The target is a DUF3168 domain-containing protein.

Target sequence: MTLSDIRDYIETLTQGTVYVGPIPDKPEKIVGVYNSKHQHVYKVAIGGPQLESYGTKYVTLLVHWNKSQRETEKAGKALFEAVRATRNATVNDETIKFILPVYELQDIGVDDFGIYEMVIELAVIFEKKGNKDEE

Starting nanobody, numbered sequentially along the chain: QVQLVESGGGLVQAGGSLRLSCAASGFTSKHLVMYWYRQAPGKEREWVAAIQTSSGATEYADSVKGRFTISRDNAKNTVYLQMNSLKPEDTAVYYCYVDEKGDYWGQGTQVTVSA

In silico complex, binder last:
């Protein structure tokens, strides 16, 4: 599961333009998708789970919206609820099983250009691929 | 050293209830996602429930929604699985799991639901 896979999925949930990594500061209605700092530690498979184990990817969404706090809060809440409703979403041959917020939706105020921003911290739970179809 | 210790399994009649515990130690992350899995005889291990320990957000497998409740006690780094309206098909070894700096599994606790 890559950050680009997650960006592609988030694009289906918002009317904003979605970027991986650094966002332009001046345009409105932007969502940035970042690897969360909760870092990845390389996993050493020690008797690791077999076919149906889940992986976890920590992601930060920066909702960089417009000069209206009310519209920004509405956009942030809509995206927050949409990610929480995720179940078995297929994107780029990956499966997102569900998404768990790390915190409640965070209002981080306004930037130097008068643009209101919100932050969504997520644990994206995805299915690690087995080798084949099982039935 | 990361450790997961399950407890609370046992034998119960159909329709009964059990409460499982998973005590976690040695973790440094405050954003831990803790999972319950189960494995019935002759079946593959399947996911049951998950909780994000900092937010309290939860998710359940469809087969247990409305009957099972996952909860947490962050002061004790312990997660619980309250299992109500148990059915014979809930019979399995229940495992606690964490994906942090590797895959960490508990030893499992047996739950047996008799008709």
């Amino acid at each position: 599961m890559t950050l680009s896979d997650i960006r592609d999925y988030i694009e289906t949930l918002t009317q904003g333009t979605v970027y991986v990594g650094p966002i332009p500061d001046k345009p409105e209605k932007i969502v940035g998708v970042y690897n969360s700092k909760h870092q990845h530690v390389y996993k050493v498979a020690i008797g690791g789970p077999q076919l149906e184990s889940y992986g976890t990817k920590y992601v930060t969404l920066l909702v960089h919206w417009n000069k209206s706090q009310r519209e920004t809060e509405k956009a942030g809440k809509a995206l927050f609820e949409a990610v929480r409703a995720t179940r078995n979403a297929t994107v780029n041959d990956e499966t997102i099983k569900f998404i768990l917020p790390v915190y409640e939706l965070q209002d981080i105020g306004v930037d130097d250009f008068g643009i209101y921003e919100m932050v969504i911290e997520l644990a994206v739970i995805f299915e690690k691929k087995g080798n084949k179809d099982e039935e | 050293q990361v450790q997961l210790v399950e407890s609370g399994g046992g034998l119960v009649q159909a329709g009964g209830s059990l409460r499982l515990s998973c005590a976690a130690s040695g973790f440094t992350s405050k954003h831990l996602v803790m999972y319950w899995y189960r494995q019935a005889p002759g079946k593959e291990r399947e996911w049951v429930a998950a909780i994000q320990t900092s937010s309290g957000a939860t998710e359940y497998a469809d087969s247990v929604k409305g009957r099972f409740t996952i909860s947490r006690d962050n002061a004790k780094n312990t997660v619980y699985l309250q299992m109500n309206s148990l059915k014979p098909e809930d019979t399995a070894v229940y495992y606690c799991y964490v994906d942090e700096k590797g895959d960490y599994w508990g030893q499992g606790t047996q739950v047996t639901v008799s008709a």

All structures and effects on binding described here are computed estimates, and none has been tested by experiment.

## Round 1: S54R

S54R replaces a CDR2 serine that hydrogen-bonds to the backbone of target Val102. The substitution is predicted to impair binding. The variant has no reliable pose, perhaps because arginine is too long to sit so close to the target's main chain.

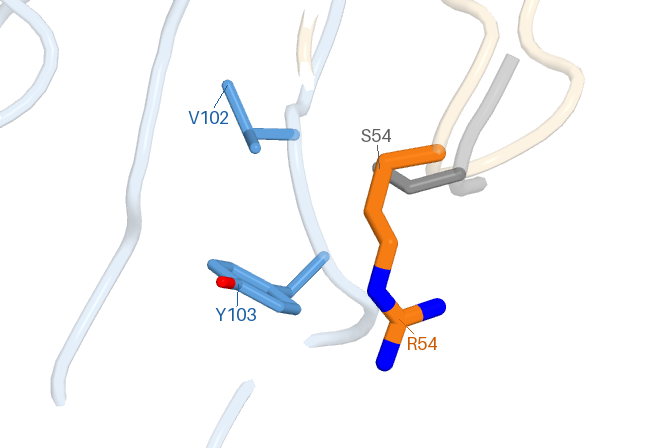
S54R beside target Val102 and Tyr103, with the old side chain in gray, the new one in orange and target residues in blue. These views use one predicted model apiece and draw its polar contacts as dashes; the description keeps to bonds found in a majority of the models.

## Round 2: I51S

Ile51 of CDR2, which only grazes target Leu100, is changed by I51S. The modelled interface deteriorates, and no dependable pose emerges. So marginal a contact hardly explains this; the isoleucine may instead support CDR2 from within the nanobody.

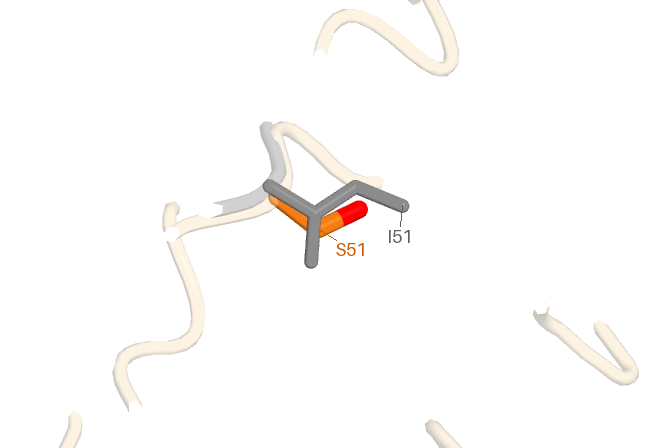
The I51S site, with no target residue near enough to be drawn.

## Round 3: E59Y and D99N

E59Y alters a CDR2 glutamate that lies against target Phe98 and forms a salt bridge with Arg87, while D99N alters a CDR3 aspartate bonded to the backbone of target Thr56. By the model, this variant is much less likely to bind. Its placement is uncertain, and although losing negative charge is a plausible cause, the two effects cannot be separated.

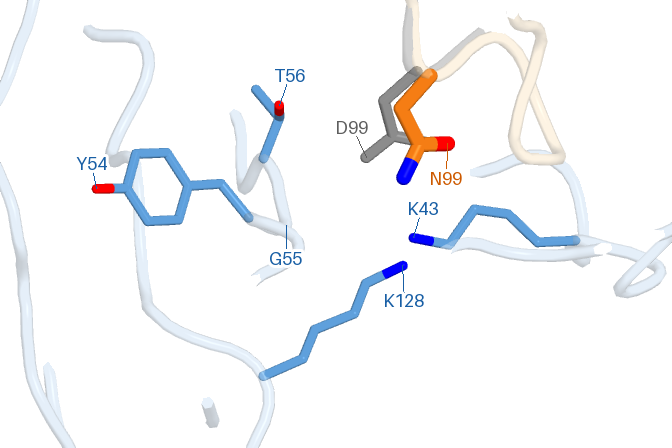
D99N superposed on the baseline pose, near target Gly55, Thr56 and Lys128.

## Round 4: H31Y and S55Y

This round combines H31Y in CDR1 with S55Y in CDR2. His31 contacts target His38, Val102 and Tyr103 and hydrogen-bonds to Tyr58 and Tyr103; Ser55 hydrogen-bonds to the target backbone at Pro101 and Val102. The pair is predicted to impair binding severely. The model finds no convincing pose, possibly because one or both tyrosines crowd the target loop around Val102.

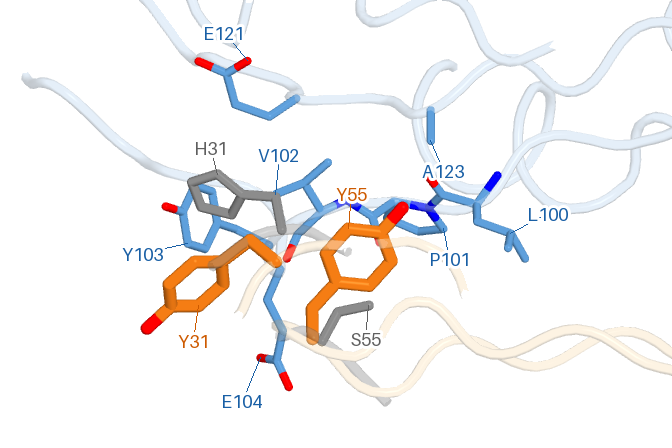
H31Y and S55Y superposed on the baseline pose, near target Pro101, Val102 and Tyr103.

## Round 5: I51L and Q52W

I51L and Q52W change neighbours in CDR2, where Ile51 brushes target Leu100 and Gln52 rests on Leu100 and Val102. The modelled interface deteriorates sharply, leaving no trustworthy pose. Tryptophan may be too large even for this hydrophobic patch, though the leucine could also contribute.

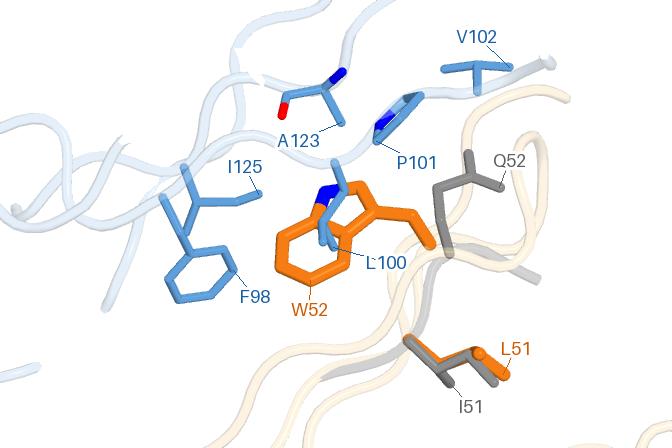
I51L and Q52W superposed on the baseline pose, near target Phe98, Leu100 and Val102.

## Round 6: S55V

S55V changes only the serine bonded to the backbone of target Pro101 and Val102. The variant is less likely to bind, by the model, and cannot be placed reliably. Valine is branched and lacks a hydroxyl, which suggests that this close approach needs a small hydrogen-bonding side chain.

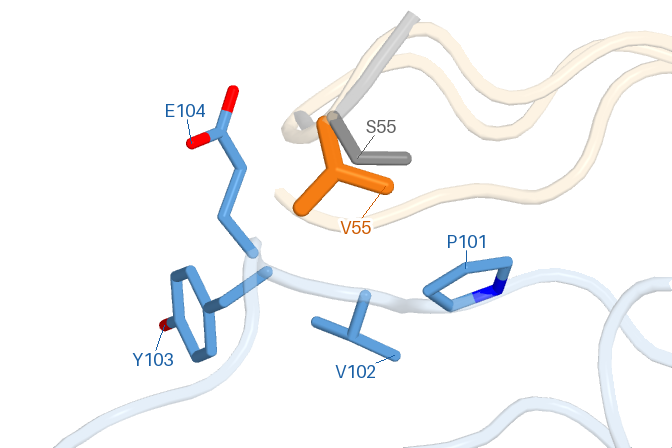
S55V superposed on the baseline pose, beside target Pro101 and Val102.

## Round 7: K101R and G102A

K101R and G102A alter CDR3 residues that make no persistent contact with the target. Together they are predicted to improve binding, and both enter the baseline.

Arg101 now skims the target from His40 to Val44, and both new residues lightly touch Ile46. Elsewhere, binder Thr58 and Glu59 gain a backbone hydrogen bond and a salt bridge, respectively, with target Arg84, while Glu59 loses its packing against Arg87. Arginine's reach or a stiffer loop with alanine could be responsible, but this round cannot distinguish them.

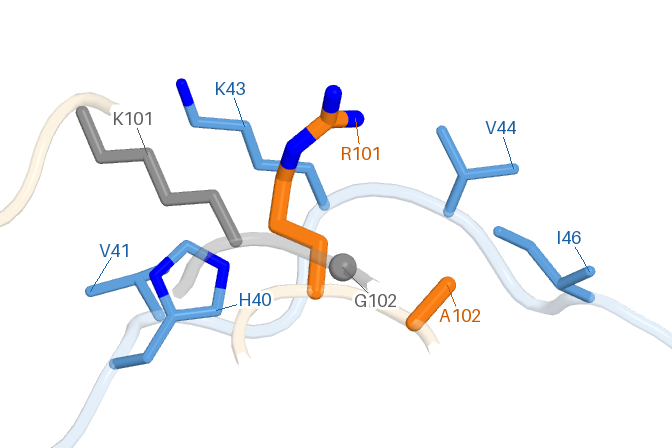
K101R and G102A near target His40, Val41, Lys43, Val44 and Ile46.

## Round 8: D103E

D103E lengthens the CDR3 side chain that forms a salt bridge with target Lys128. The modelled interface improves, and the substitution is carried forward. Glu103 keeps the bridge and adds a hydrogen bond to target Ser53, although binder Glu59 loses its bridge to Arg84. The extra methylene probably lets the carboxylate reach both partners.

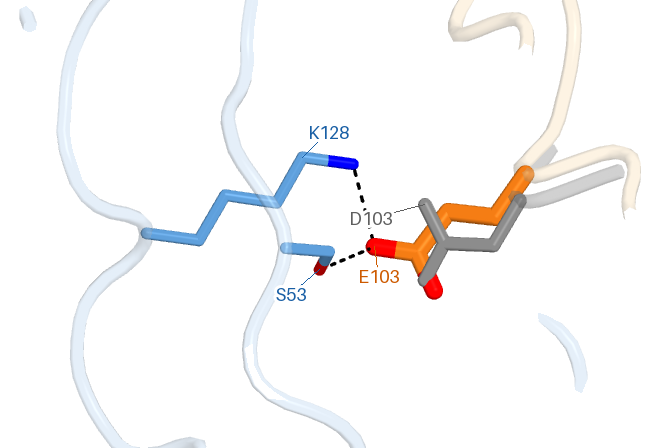
D103E with target Ser53 and Lys128.

## Round 9: Y97W and E103N

Y97W replaces a CDR3 tyrosine that lies against target Ser53 and hydrogen-bonds to the backbone of Tyr54; E103N replaces the glutamate linked to target Ser53 and Lys128. The model rates this variant less likely to bind.

Trp97 now meets target Leu51, Asn103 bonds to Gln50, and binder Trp105 engages Pro49. These contacts apparently fail to offset the loss of the original ones, along with the hydrogen bond from binder Tyr35 to target Thr56. Neither substitution can be blamed individually.

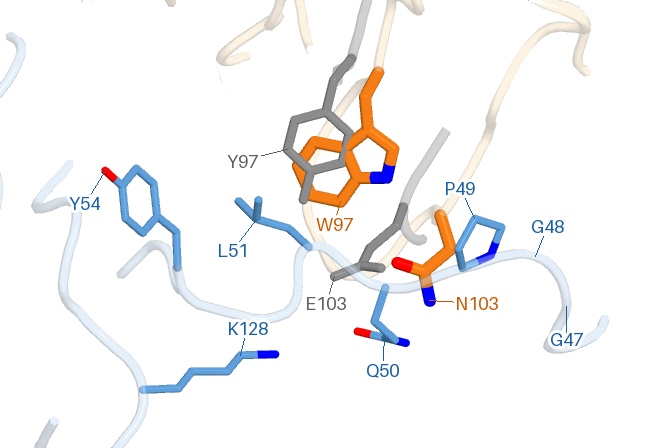
Y97W and E103N near target Pro49, Gln50, Leu51, Tyr54 and Lys128.

## Round 10: Y35S

Y35S shortens a CDR1 residue that packs against target Tyr54 and Ile125 and hydrogen-bonds to Thr56. It is predicted to impair binding greatly, and no reliable pose remains. Serine retains a hydroxyl but probably can neither reach Thr56 nor fill the space left by the ring.

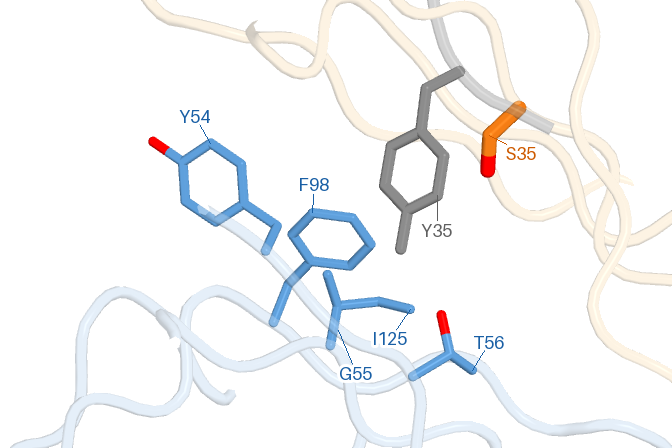
Y35S facing target Tyr54, Thr56 and Ile125.

## Round 11: H31Y

H31Y is now made alone, at a histidine that in this baseline hydrogen-bonds to target His38 and Tyr58 and touches Val102 and Tyr103. The modelled interface deteriorates markedly, with no well-defined pose. The longer ring may not fit here, and it could have been enough to cause the result of round 4.

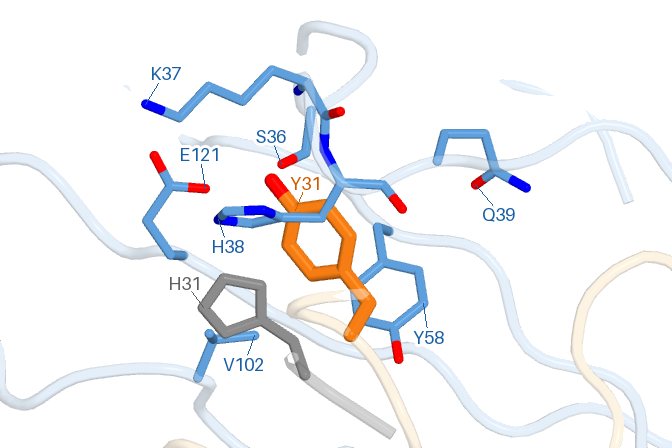
H31Y superposed on the baseline pose, near target His38, Tyr58 and Val102.

## Round 12: H31N and R101K

H31N puts a smaller residue at the same site, and R101K reverts the arginine that skims target Val41, Tyr42 and Lys43. This combination is far less likely to bind, by the model.

Asn31 preserves the hydrogen bonds to target His38 and Tyr58 but loses the histidine's packing, while Lys101 makes only glancing contacts. Hydrogen bonding alone may be insufficient at position 31, although the reversion could also account for the decline.

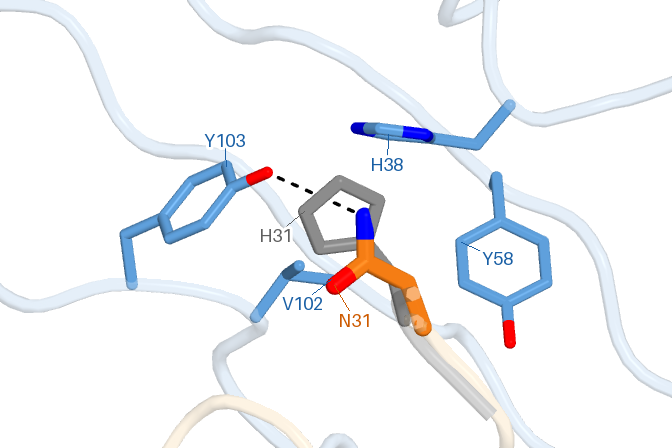
H31N among target His38, Tyr58, Val102 and Tyr103.

## Round 13: M34I

M34I changes a CDR1 methionine with no lasting target contact. The substitution is predicted to improve binding and joins the baseline. Ile34 also stays clear of the target, but its neighbour Val33 gains packing against target Thr56, while binder His31 loses its hydrogen bond to His38. The benefit is presumably indirect, with the branched side chain adjusting how CDR1 sits.

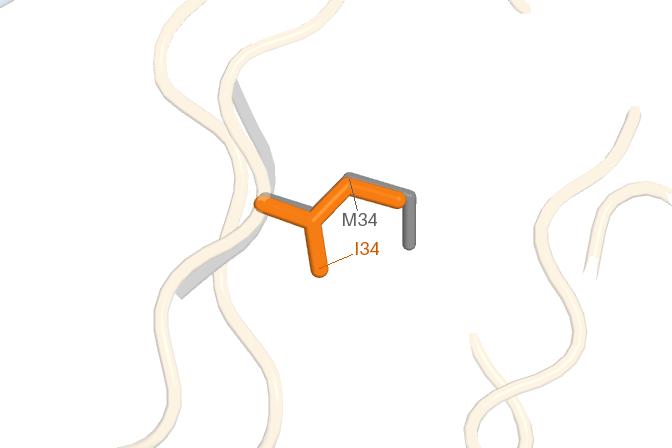
The M34I site, with no target residue within drawing range.

## Round 14: D99N and A102Y

D99N neutralises an aspartate that now packs against target Tyr42 and Gly55, hydrogen-bonds to Tyr42 and the Thr56 backbone, and pairs with Lys128. A102Y enlarges an alanine that just reaches target Tyr42. The modelled interface deteriorates severely, and the binder's position becomes uncertain. Asparagine cannot form the salt bridge and tyrosine may crowd the loop, so either could be the cause.

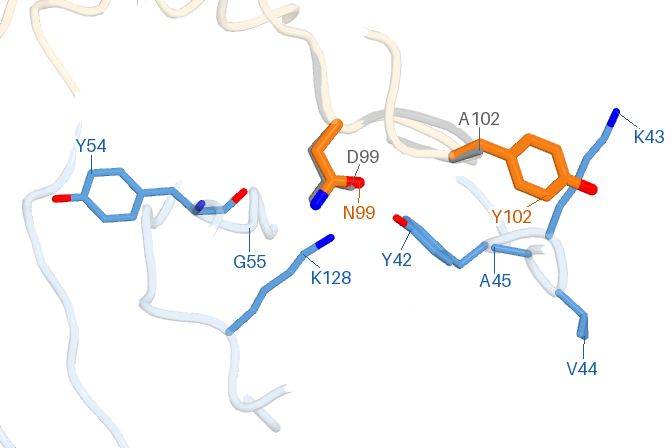
D99N and A102Y superposed on the baseline pose, near target Tyr42, Gly55 and Lys128.

## Round 15: Y35H and S55D

Y35H alters the tyrosine contacting target Tyr54, Thr56 and Ile125, and S55D the serine bonded to target Pro101 and Val102. By the model, binding becomes much less likely, with no credible pose. Histidine may be too short, and aspartate cannot normally donate a hydrogen bond to a backbone carbonyl, but their contributions are unresolved.

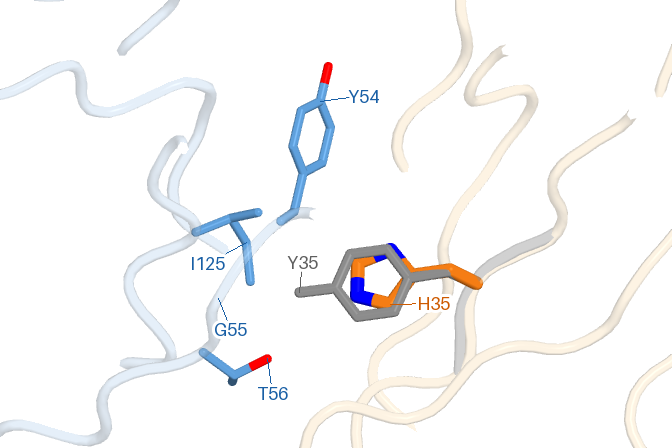
Y35H superposed on the baseline pose, near target Tyr54, Thr56 and Ile125.

## Round 16: A102G

A102G removes a methyl group that lightly touches target Tyr42. This is predicted to impair binding substantially. Gly102 makes no stable contact, and although binder His31 regains its bond to target His38, the contacts of binder Asp99 with Tyr42, Glu100 with His40 and Val33 with Thr56 are diminished or lost. Such widespread changes suggest that alanine holds CDR3 in shape and contributed to the gain in round 7.

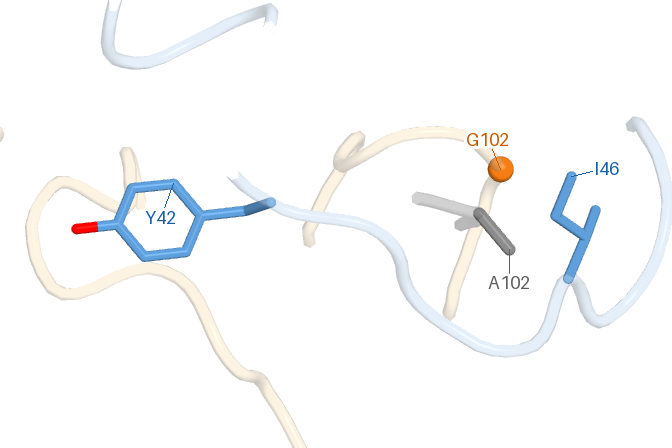
A102G near target Tyr42 and Ile46.

## Round 17: D99E

D99E lengthens the aspartate that engages target Tyr42, Gly55, Thr56 and Lys128. The modelled interface deteriorates. Glu99 keeps the salt bridge, the packing and the bond to Thr56, but loses the hydrogen bond to Tyr42. Binder Ser29 and His31 gain bonds to target His40 and His38, while Val33 loses its packing on Thr56. Side-chain length therefore seems to matter even when charge is preserved.

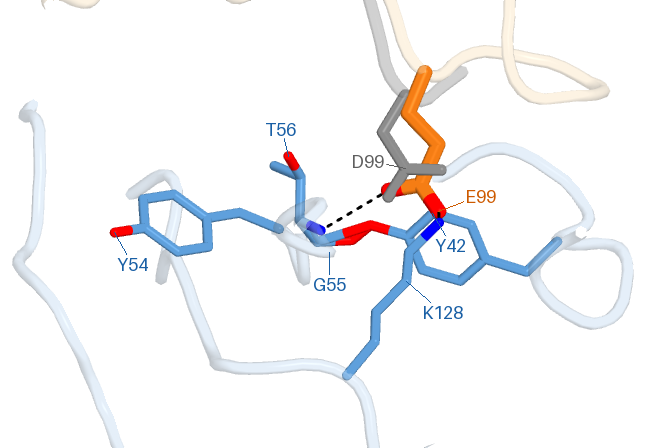
D99E among target Tyr42, Gly55, Thr56 and Lys128.

## Round 18: Y97G

Y97G removes the side chain that rests on target Ser53 and bonds to the Tyr54 backbone. The variant is far less likely to bind, according to the model. Gly97 has no persistent contact and the binder shifts, gaining contacts with target His40, Tyr58 and Arg87 but losing the hydrogen bonds from binder Tyr37 to Tyr54 and from Asp99 to Tyr42. The tyrosine probably helps fix the binder's orientation.

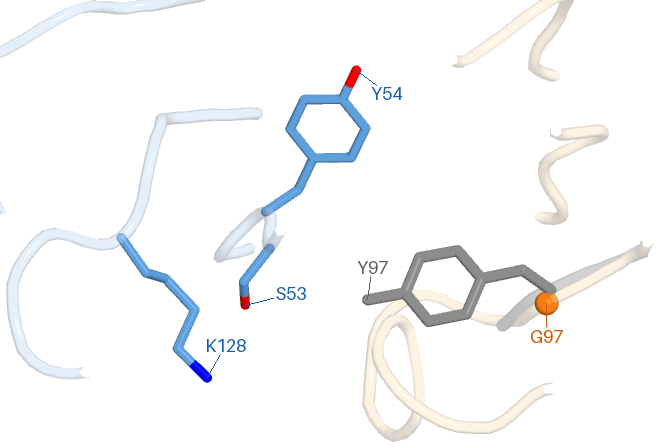
Y97G near target Ser53, Tyr54 and Lys128.

## What the target favors

The best design is the baseline from round 13, carrying M34I, K101R, G102A and D103E. By the model it is far more likely to bind than the starting nanobody, although confidence in its interface is moderate.

Final sequence: QVQLVESGGGLVQAGGSLRLSCAASGFTSKHLVIYWYRQAPGKEREWVAAIQTSSGATEYADSVKGRFTISRDNAKNTVYLQMNSLKPEDTAVYYCYVDERAEYWGQGTQVTVSA

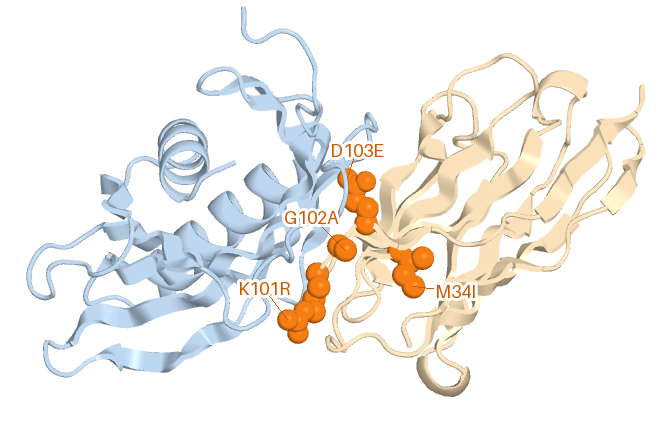
The final complex, with the target in pale blue, the binder in pale orange and the substituted side chains as orange spheres.

The predictions favor tyrosines at binder positions 35 and 97, which combine packing with hydrogen bonds along target Ser53 to Thr56. Binder Val33, Trp47, Ala50, Gln52 and Ala57 cover the hydrophobic surface formed by target Phe98, Leu100, Val102 and Ile125. Near target Val102, histidine is preferred at binder position 31 and small serines at 54 and 55.

Target Lys128 is best met by acidic side chains of particular lengths, aspartate at 99 and glutamate at 103, while binder Glu59 pairs with target Arg87. Binder Arg101 forms a backbone hydrogen bond with target Lys43 despite their like charges, though its individual benefit is not established. Ile34, Ile51 and Ala102 appear to support the binder's loops while making little or no contact themselves.

The predictions argue against added bulk beside the target's Val102 loop, truncation of either tyrosine, glycine at position 102 and, less certainly because it was never tried alone, neutralisation of the acidic residues.